The target is a bacterial DUF3791 domain-containing protein: MQQEATHIFRAIDDKLMEFVVFAIESAAQKTGIPAPVLYNRLEKVDLITRYLIEGYDMLHTQSREYIADTLIEALDNWERYYKEKEKQS

The starting binder is an antibody Fv: VH: QVQLVQSGAEVKKPGSSVKVSCKASGGSINNHAISWVRQAPGQGLEYLGWIIPLYGLTKYNEKFKGRVTITADKSTSTAYMELSSLRSEDTAVYYCARIFENFIYPDDDDAYWGQGTMVTVSS VL: DVVMTQSPLSLPVTLGQPASISCRSSQSLSYRSRYAQLYWFQQRPGQSPRRLIYKVSNRDSGVPDRFSGSGSGTDFTLKISRVEAEDVGVYYCMQSLRLTLTFGQGTKLEIK

Here is the predicted structure of the unmutated complex.
Amino acid sequence: MQQEATHIFRAIDDKLMEFVVFAIESAAQKTGIPAPVLYNRLEKVDLITRYLIEGYDMLHTQSREYIADTLIEALDNWERYYKEKEKQS
Amino acid sequence: QVQLVQSGAEVKKPGSSVKVSCKASGGSINNHAISWVRQAPGQGLEYLGWIIPLYGLTKYNEKFKGRVTITADKSTSTAYMELSSLRSEDTAVYYCARIFENFIYPDDDDAYWGQGTMVTVSS
Amino acid sequence: DVVMTQSPLSLPVTLGQPASISCRSSQSLSYRSRYAQLYWFQQRPGQSPRRLIYKVSNRDSGVPDRFSGSGSGTDFTLKISRVEAEDVGVYYCMQSLRLTLTFGQGTKLEIK
Repeated sequence: MQQEATHIFRAIDDKLMEFVVFAIESAAQKTGIPAPVLYNRLEKVDLITRYLIEGYDMLHTQSREYIADTLIEALDNWERYYKEKEKQS
Repeated sequence: QVQLVQSGAEVKKPGSSVKVSCKASGGSINNHAISWVRQAPGQGLEYLGWIIPLYGLTKYNEKFKGRVTITADKSTSTAYMELSSLRSEDTAVYYCARIFENFIYPDDDDAYWGQGTMVTVSS
Repeated sequence: DVVMTQSPLSLPVTLGQPASISCRSSQSLSYRSRYAQLYWFQQRPGQSPRRLIYKVSNRDSGVPDRFSGSGSGTDFTLKISRVEAEDVGVYYCMQSLRLTLTFGQGTKLEIK
């Protein structure tokens, strides 16, 4: 029972990590931006955590194109937002 | 200023359904998360679900076990909440609101609530 | 999943005196610390709720500077430096971890 519960817990973690990798690679393919560069940009504006991880349940059933398009749009919007906030301070 | 104007009060019998509308004026709600929150008489606030109309993305409170359906009409900037299989304990004021930030579009720090819709479930 | 617990549930205050409302979450809201989504709302008698504070400590436009929010992890506080008659109402905290919203039970603020 403990071994099976640990296996299920790791499998859930693996599916989440696979989704995060899938989303970033899909955006990388669409934009031509290297995946490590996209990862760093997404992390800087908290989109790995706040969107991909916390939104997994609603996002993982969406198409590859939908996930890539919304992730790219969110990245551009949030980078612009934080850049403007820094100018105002 | 965006204002959320909700449909009028409803009196319903147990087992029926109610659909409450929430129309934005003075701006669009399509790229914002619009939440539905209810308040039973003398009670606190309870979340039902939210929608981002532009993407059709929804999330529901599991407590309602599929009794709630949230939709939107982007062309009229209107959100809808339908609650089915009504019970007397569903008697409450139902609010639509923009209260937490959208993950795709940065928020401009504005929050707003509709005026509320009283739904009374009685025999 | 995340339970929000407010204290006190009833808060009688003398006009002009400070007031403090505590909100505790059953899980940490400071994951990646800069992104804690903790909110405070005021509901005056007979009115819809109004957001006062977003992301722990940021006041909404038009909210008086006598209102302030603070906290991290599981413990958050709304303070009113000097209570005025218009502050009567019920105050709610809310969290949005994993895109699911939960409210505290509410704190009824009354003038003694």

The site is largely helical. The heavy-chain CDR-H3 loop lies against target Y51, N77, W78 and Y81, CDR-H2 covers target M58 and Y66, and light-chain CDR-L1 faces a charged stretch around target D46 and R50. Numbering is sequential along each chain. All structures and outcomes are computed predictions, untested by experiment. Each round alters the template, meaning the best design so far.

The first round combines heavy-chain Y105F with light-chain L97V. The tyrosine packs against target E73 and N77 and hydrogen bonds to E73, while the leucine grazes target E54. The pair is predicted to be affinity-neutral, and the template stays. Phenylalanine keeps the packing without the bond, valine makes no steady contact, and some CDR-L1 contacts lapse. The hydroxyl seems dispensable, although a new bond from heavy-chain D108 to target Y81 may compensate.

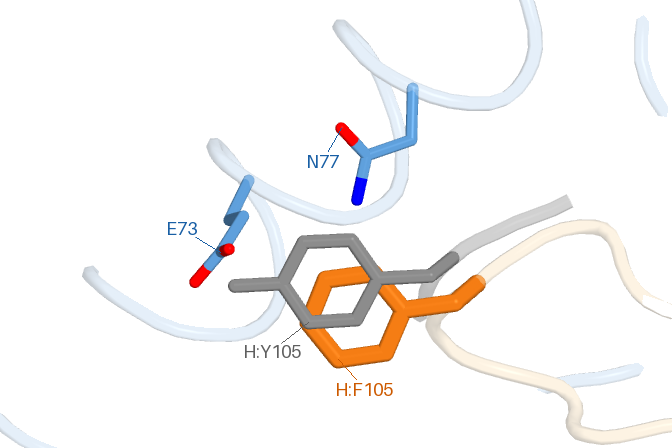
Heavy-chain Y105F beside target E73 and N77, with the old side chain gray, the new one orange and the target's residues blue. The close-ups each come from a single predicted structure, whose polar contacts are dashed; the text follows the consensus of the predictions, so the two can differ.

Light-chain Y35F alters a tyrosine resting on target D46 and R50. If it is introduced, binding is expected to stay about the same, and it is not kept. The ring now meets target R50, W78 and Y82, apparently an even exchange.

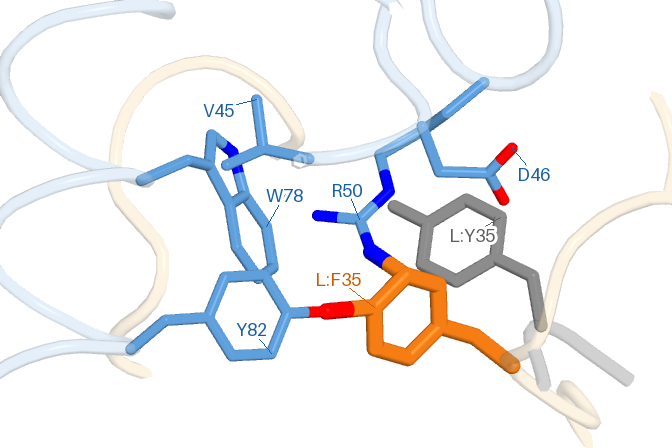
Light-chain Y35F with target D46, R50, W78 and Y82.

The next change, light-chain R34H, replaces an arginine that forms a salt bridge with target D46 and bonds to the backbone of target K44. The predicted outcome is essentially no change, so the template stands. Histidine finds no steady partner, suggesting that these polar contacts add little.

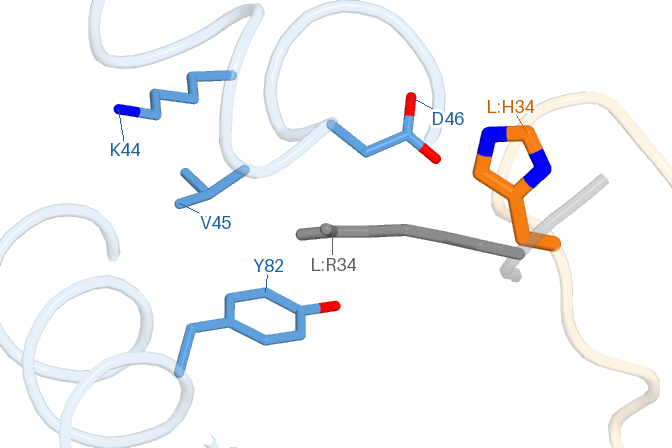
Light-chain R34H with target K44, D46 and Y82.

Heavy-chain F103P replaces a ring lying against target R50 and Y51, at a position whose backbone bonds to target W78. It is modelled as affinity-enhancing and enters the template. Proline keeps the Y51 contact and the backbone bond but leaves R50. With no contact gained, the benefit may come from restricting the loop to a suitable shape.

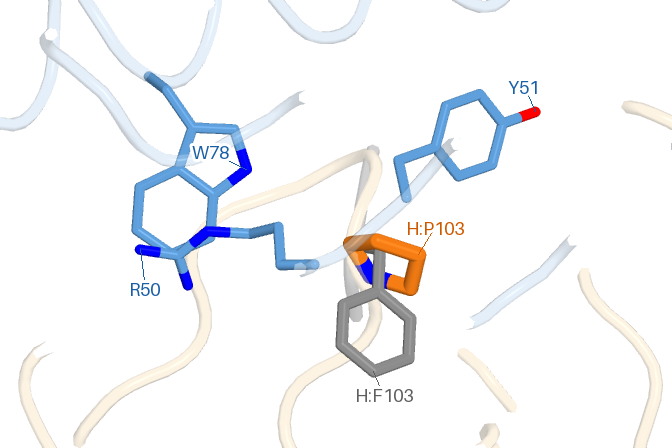
Heavy-chain F103P with target R50, Y51 and W78.

Heavy-chain D107S alters an aspartate with no lasting target contact. With serine there, binding is predicted to improve, and the change is carried forward. Serine only brushes target Y81, so contacts explain little; removing a charge from an acidic run of CDR-H3 may help.

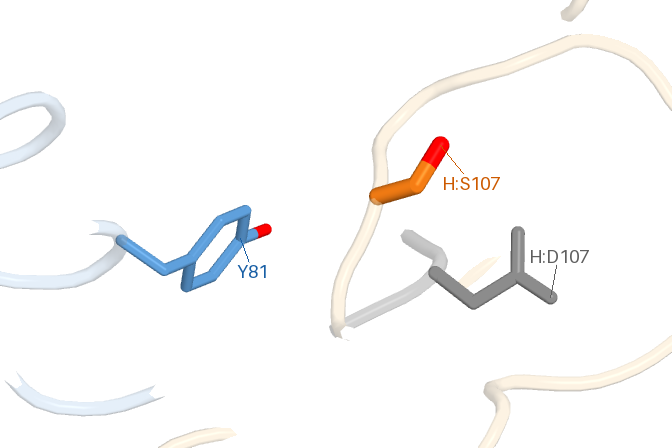
Heavy-chain D107S beside target Y81.

Heavy-chain P106T/D108L changes a proline nestled against target N77, W78 and Y81, and an aspartate that hydrogen bonds to Y81 and pairs with target K85. The outcome is a large decline in predicted binding, and both are dropped. Threonine retains W78 and Y81 but loses N77, leucine makes no steady contact, and light-chain K55 loses its bond to Y81. Lost rigidity, lost polar contacts or both could be responsible.

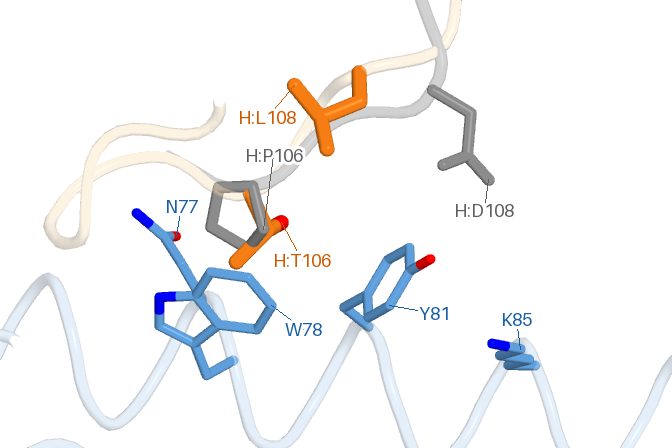
Heavy-chain P106T/D108L with target N77, W78, Y81 and K85.

In light-chain R32N/Q37Y, the outgoing arginine lies against target T49 and the glutamine just reaches target R50. The pair is computed to enhance affinity and joins the template. Asparagine hydrogen bonds to target D46 and the K44 backbone, while tyrosine bonds to D46 and packs against R50. Heavy-chain contacts also grow, including a bond from K59 to the backbone of target E54. The binder may sit better overall, but neither change can be credited alone.

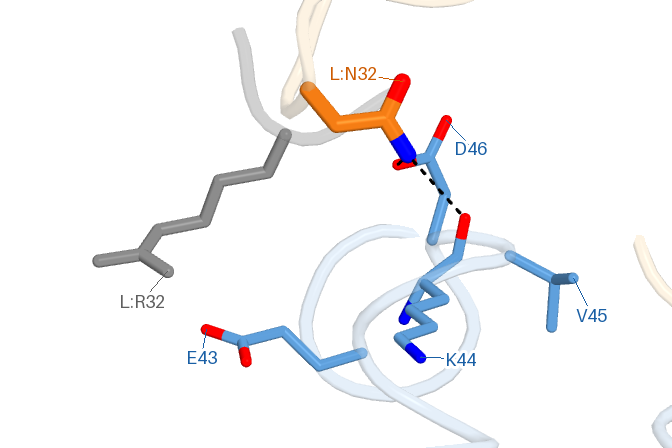
Light-chain R32N with target E43, K44, V45 and D46, the old binder superimposed on the new pose.

Heavy-chain N102M replaces an asparagine in marginal contact with target R50 and W78. If it is made, binding is expected to weaken, so asparagine stays. Methionine is equally peripheral, and the contacts do not explain the loss.

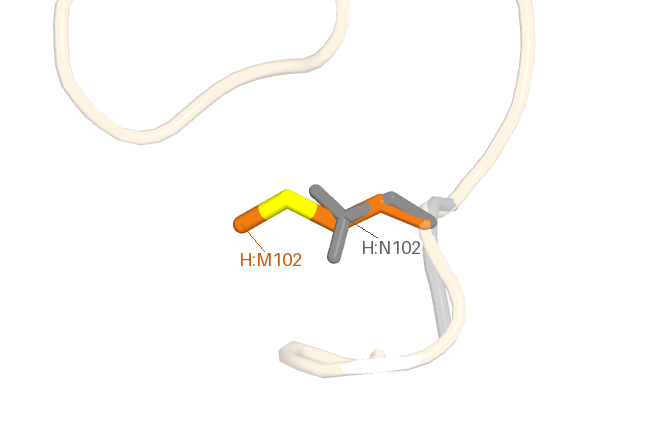
Heavy-chain N102M, with no target residue near enough to draw.

Heavy-chain Y55M changes a tyrosine that rests on target T70, bonds to target E73 and uses its backbone to bond to target Y66. Predicted binding hardly moves, and the template is retained. Methionine loses the E73 bond but preserves the rest, so the phenol ring appears unnecessary.

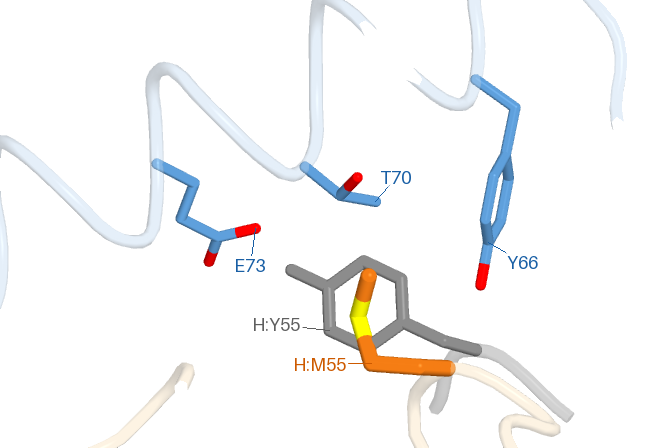
Heavy-chain Y55M with target Y66, T70 and E73.

Light-chain Y37D replaces the tyrosine that bonds to target D46 and lies against R50. It is predicted to be affinity-reducing and is set aside. Aspartate holds neither partner, and light-chain Y31 loses its packing on both. A short carboxylate probably cannot fill the ring's space, and may be unwelcome near D46.

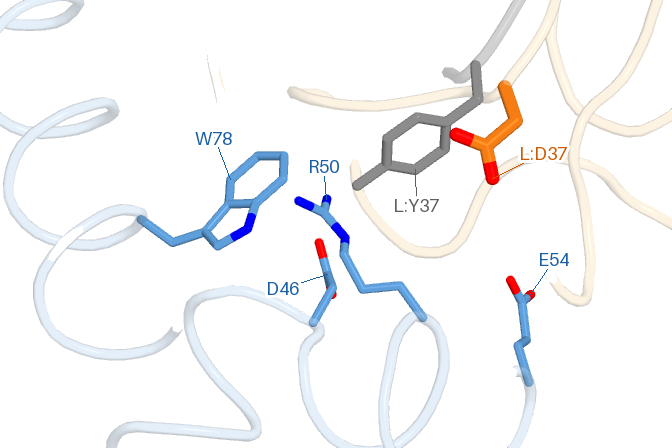
Light-chain Y37D with target D46, R50, E54 and W78.

Heavy-chain P103R exchanges the proline that touches target Y51 and bonds through its backbone to target W78. With arginine in place, modelled binding weakens greatly, and proline stays. Arginine keeps the W78 bond but trades Y51 for target R50, which loses its bonds to heavy-chain E101 and light-chain S96. A flexible, positive side chain beside R50 plausibly unsettles both the loop and this network.

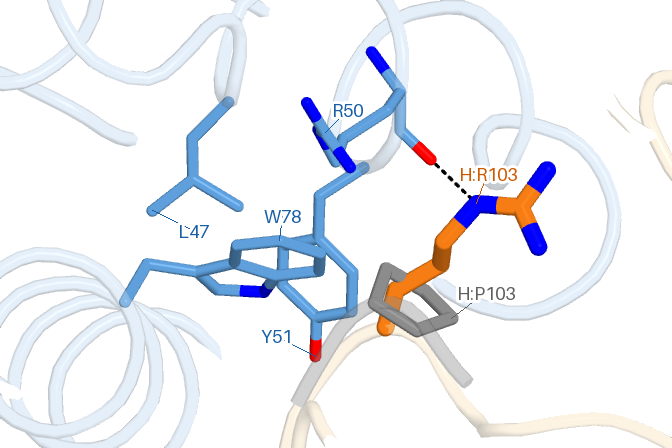
Heavy-chain P103R with target L47, R50, Y51 and W78.

Heavy-chain L57I changes a leucine packed against target M58, L59 and Y66. The computed outcome is about the same binding, and leucine remains. Isoleucine reaches only M58, which suggests that full coverage of this hydrophobic patch is not essential.

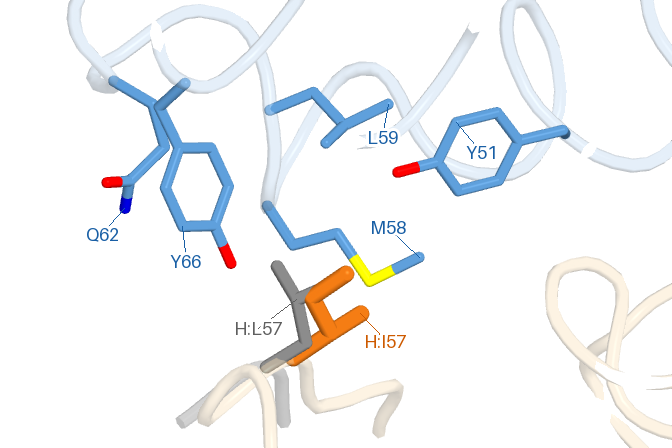
Heavy-chain L57I with target M58, L59 and Y66.

Heavy-chain P103A returns to the proline contacting target Y51 and W78. The change is modelled as affinity-reducing and is not adopted. Alanine reproduces both the packing and the backbone bond, supporting the inference that proline's advantage lies in constraining the loop.

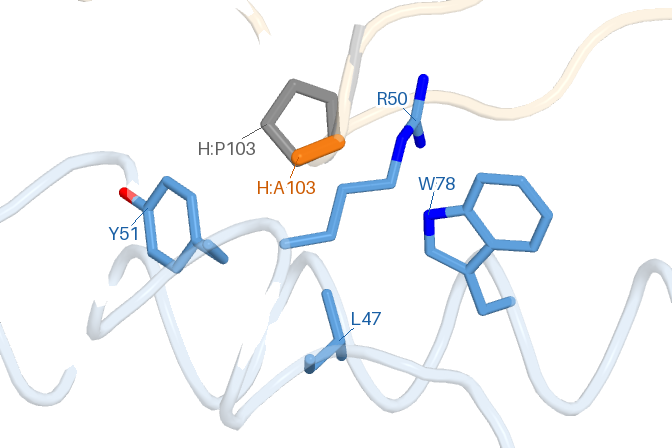
Heavy-chain P103A with target L47, R50, Y51 and W78.

Light-chain Y37G revisits the tyrosine spanning target D46 and R50. If glycine is introduced, binding is predicted to weaken, so the template stands. Both contacts disappear, along with the bond from the heavy-chain E101 backbone to R50. Light-chain R34 and Y35 take up D46 and R50 respectively, apparently without making up for the ring.

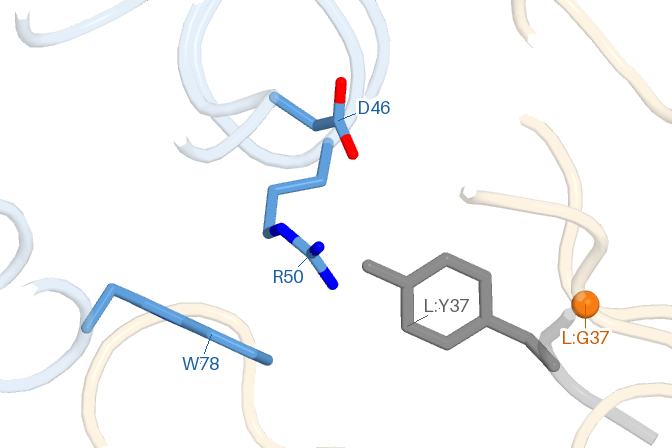
Light-chain Y37G with target D46, R50 and W78.

Heavy-chain F100M changes a phenylalanine that only skims target R50. The outcome is an improvement in predicted binding, giving a new template. Methionine also just skims R50, but heavy-chain E101 swaps its backbone bond to R50 for a salt bridge, and heavy-chain I104 gains target T70 and E73. Other contacts lapse, including that of heavy-chain P103 with target Y51. The benefit is probably indirect, through a resettling of CDR-H3.

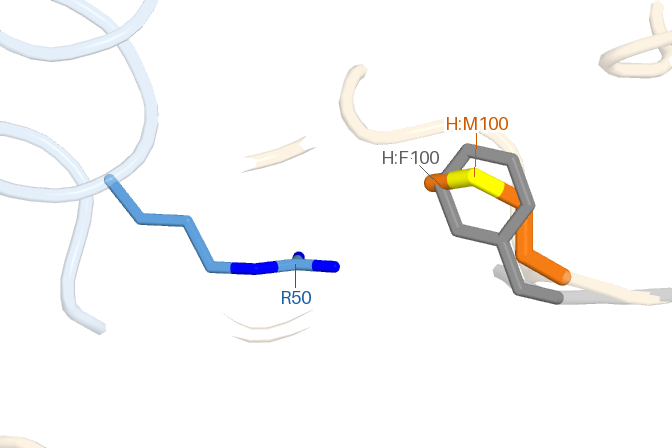
Heavy-chain F100M beside target R50.

Light-chain R34L replaces an arginine now paired with target E86. It is computed to be affinity-neutral and is not kept. Leucine leans on target Y82 instead; as with histidine, the position seems not to need a salt bridge.

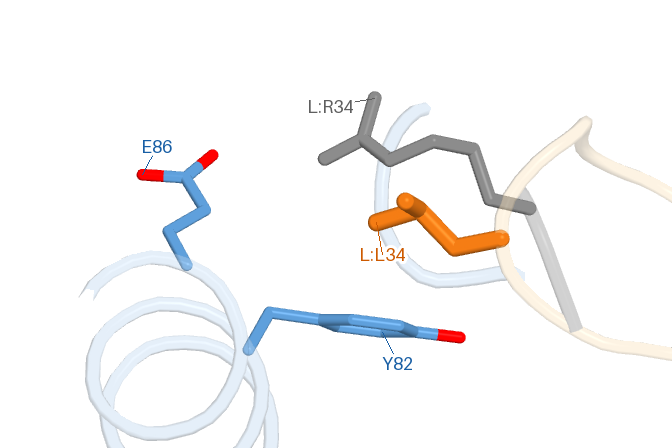
Light-chain R34L with target Y82 and E86.

Light-chain Y37H again varies the tyrosine that bonds to target D46 and covers R50. With histidine there, binding is expected to stay about the same, and tyrosine is retained. Histidine packs against R50 without the D46 bond. Taken with aspartate and glycine, this suggests that a ring against R50 matters more than the hydrogen bond.

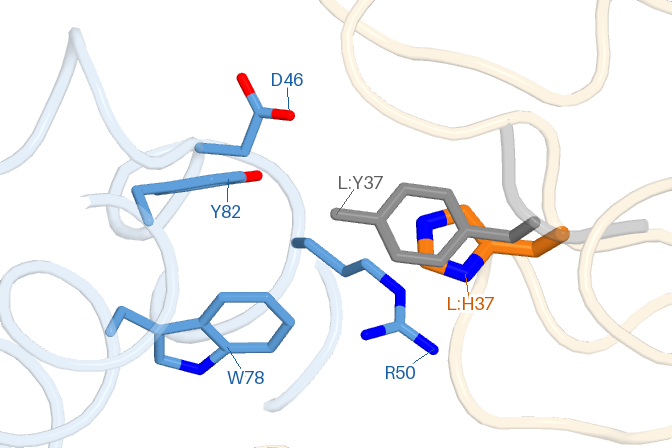
Light-chain Y37H with target D46, R50, W78 and Y82.

Heavy-chain S107G changes the serine lightly touching target Y81. The predicted outcome is a decline in binding, and serine stays. Glycine has no steady contact, but so small a loss explains little, and added loop flexibility may be the cost.

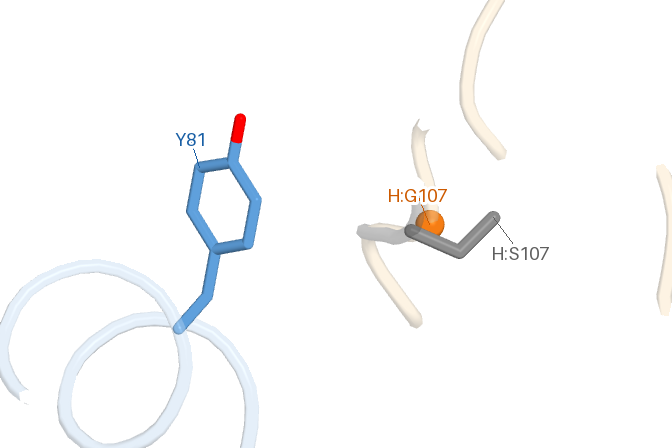
Heavy-chain S107G beside target Y81.

The best design in the series carries heavy-chain F100M/F103P/D107S and light-chain R32N/Q37Y. Its interface is modelled with confidence, and its predicted binding ranks far above that of the start.

Its sequence is: VH: QVQLVQSGAEVKKPGSSVKVSCKASGGSINNHAISWVRQAPGQGLEYLGWIIPLYGLTKYNEKFKGRVTITADKSTSTAYMELSSLRSEDTAVYYCARIMENPIYPSDDDAYWGQGTMVTVSS VL: DVVMTQSPLSLPVTLGQPASISCRSSQSLSYNSRYAYLYWFQQRPGQSPRRLIYKVSNRDSGVPDRFSGSGSGTDFTLKISRVEAEDVGVYYCMQSLRLTLTFGQGTKLEIK

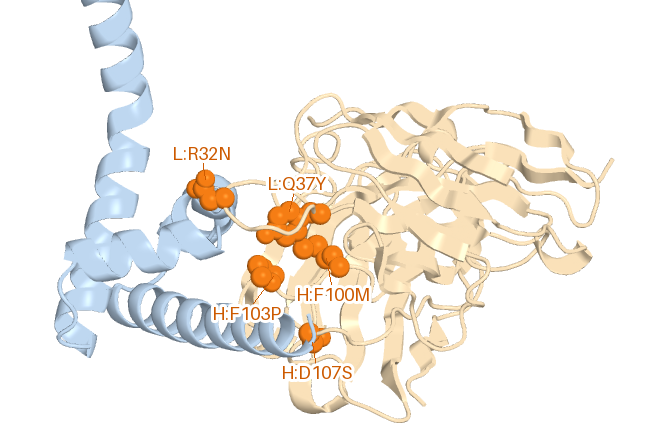
The whole final complex, with the target pale blue, the binder pale orange and the side chains that differ from the start as orange spheres.

The predictions favor a binder that holds a constrained CDR-H3 against the target's aromatic surface at Y51, W78 and Y81. Heavy-chain I104 and P106 supply nonpolar packing, while heavy-chain E101 and D108 pair with target R50 and K85. Of these, I104 and E101 are not varied, and P106 and D108 are tested only together. Residues with little side-chain contact matter too: in the heavy chain, methionine is preferred to phenylalanine at 100, asparagine to methionine at 102, proline to all alternatives tried at 103, and serine to aspartate or glycine at 107.

At target D46 and R50, the predictions favor an aromatic ring at light-chain 37, accompanied by asparagine at 32, whose separate contribution is unknown. Heavy-chain 55, 57 and 105 and light-chain 34, 35 and 97 tolerate the substitutions tried. The changes to avoid are aspartate or glycine at light-chain 37 and, above all, arginine at heavy-chain 103 and the heavy-chain pair P106T/D108L.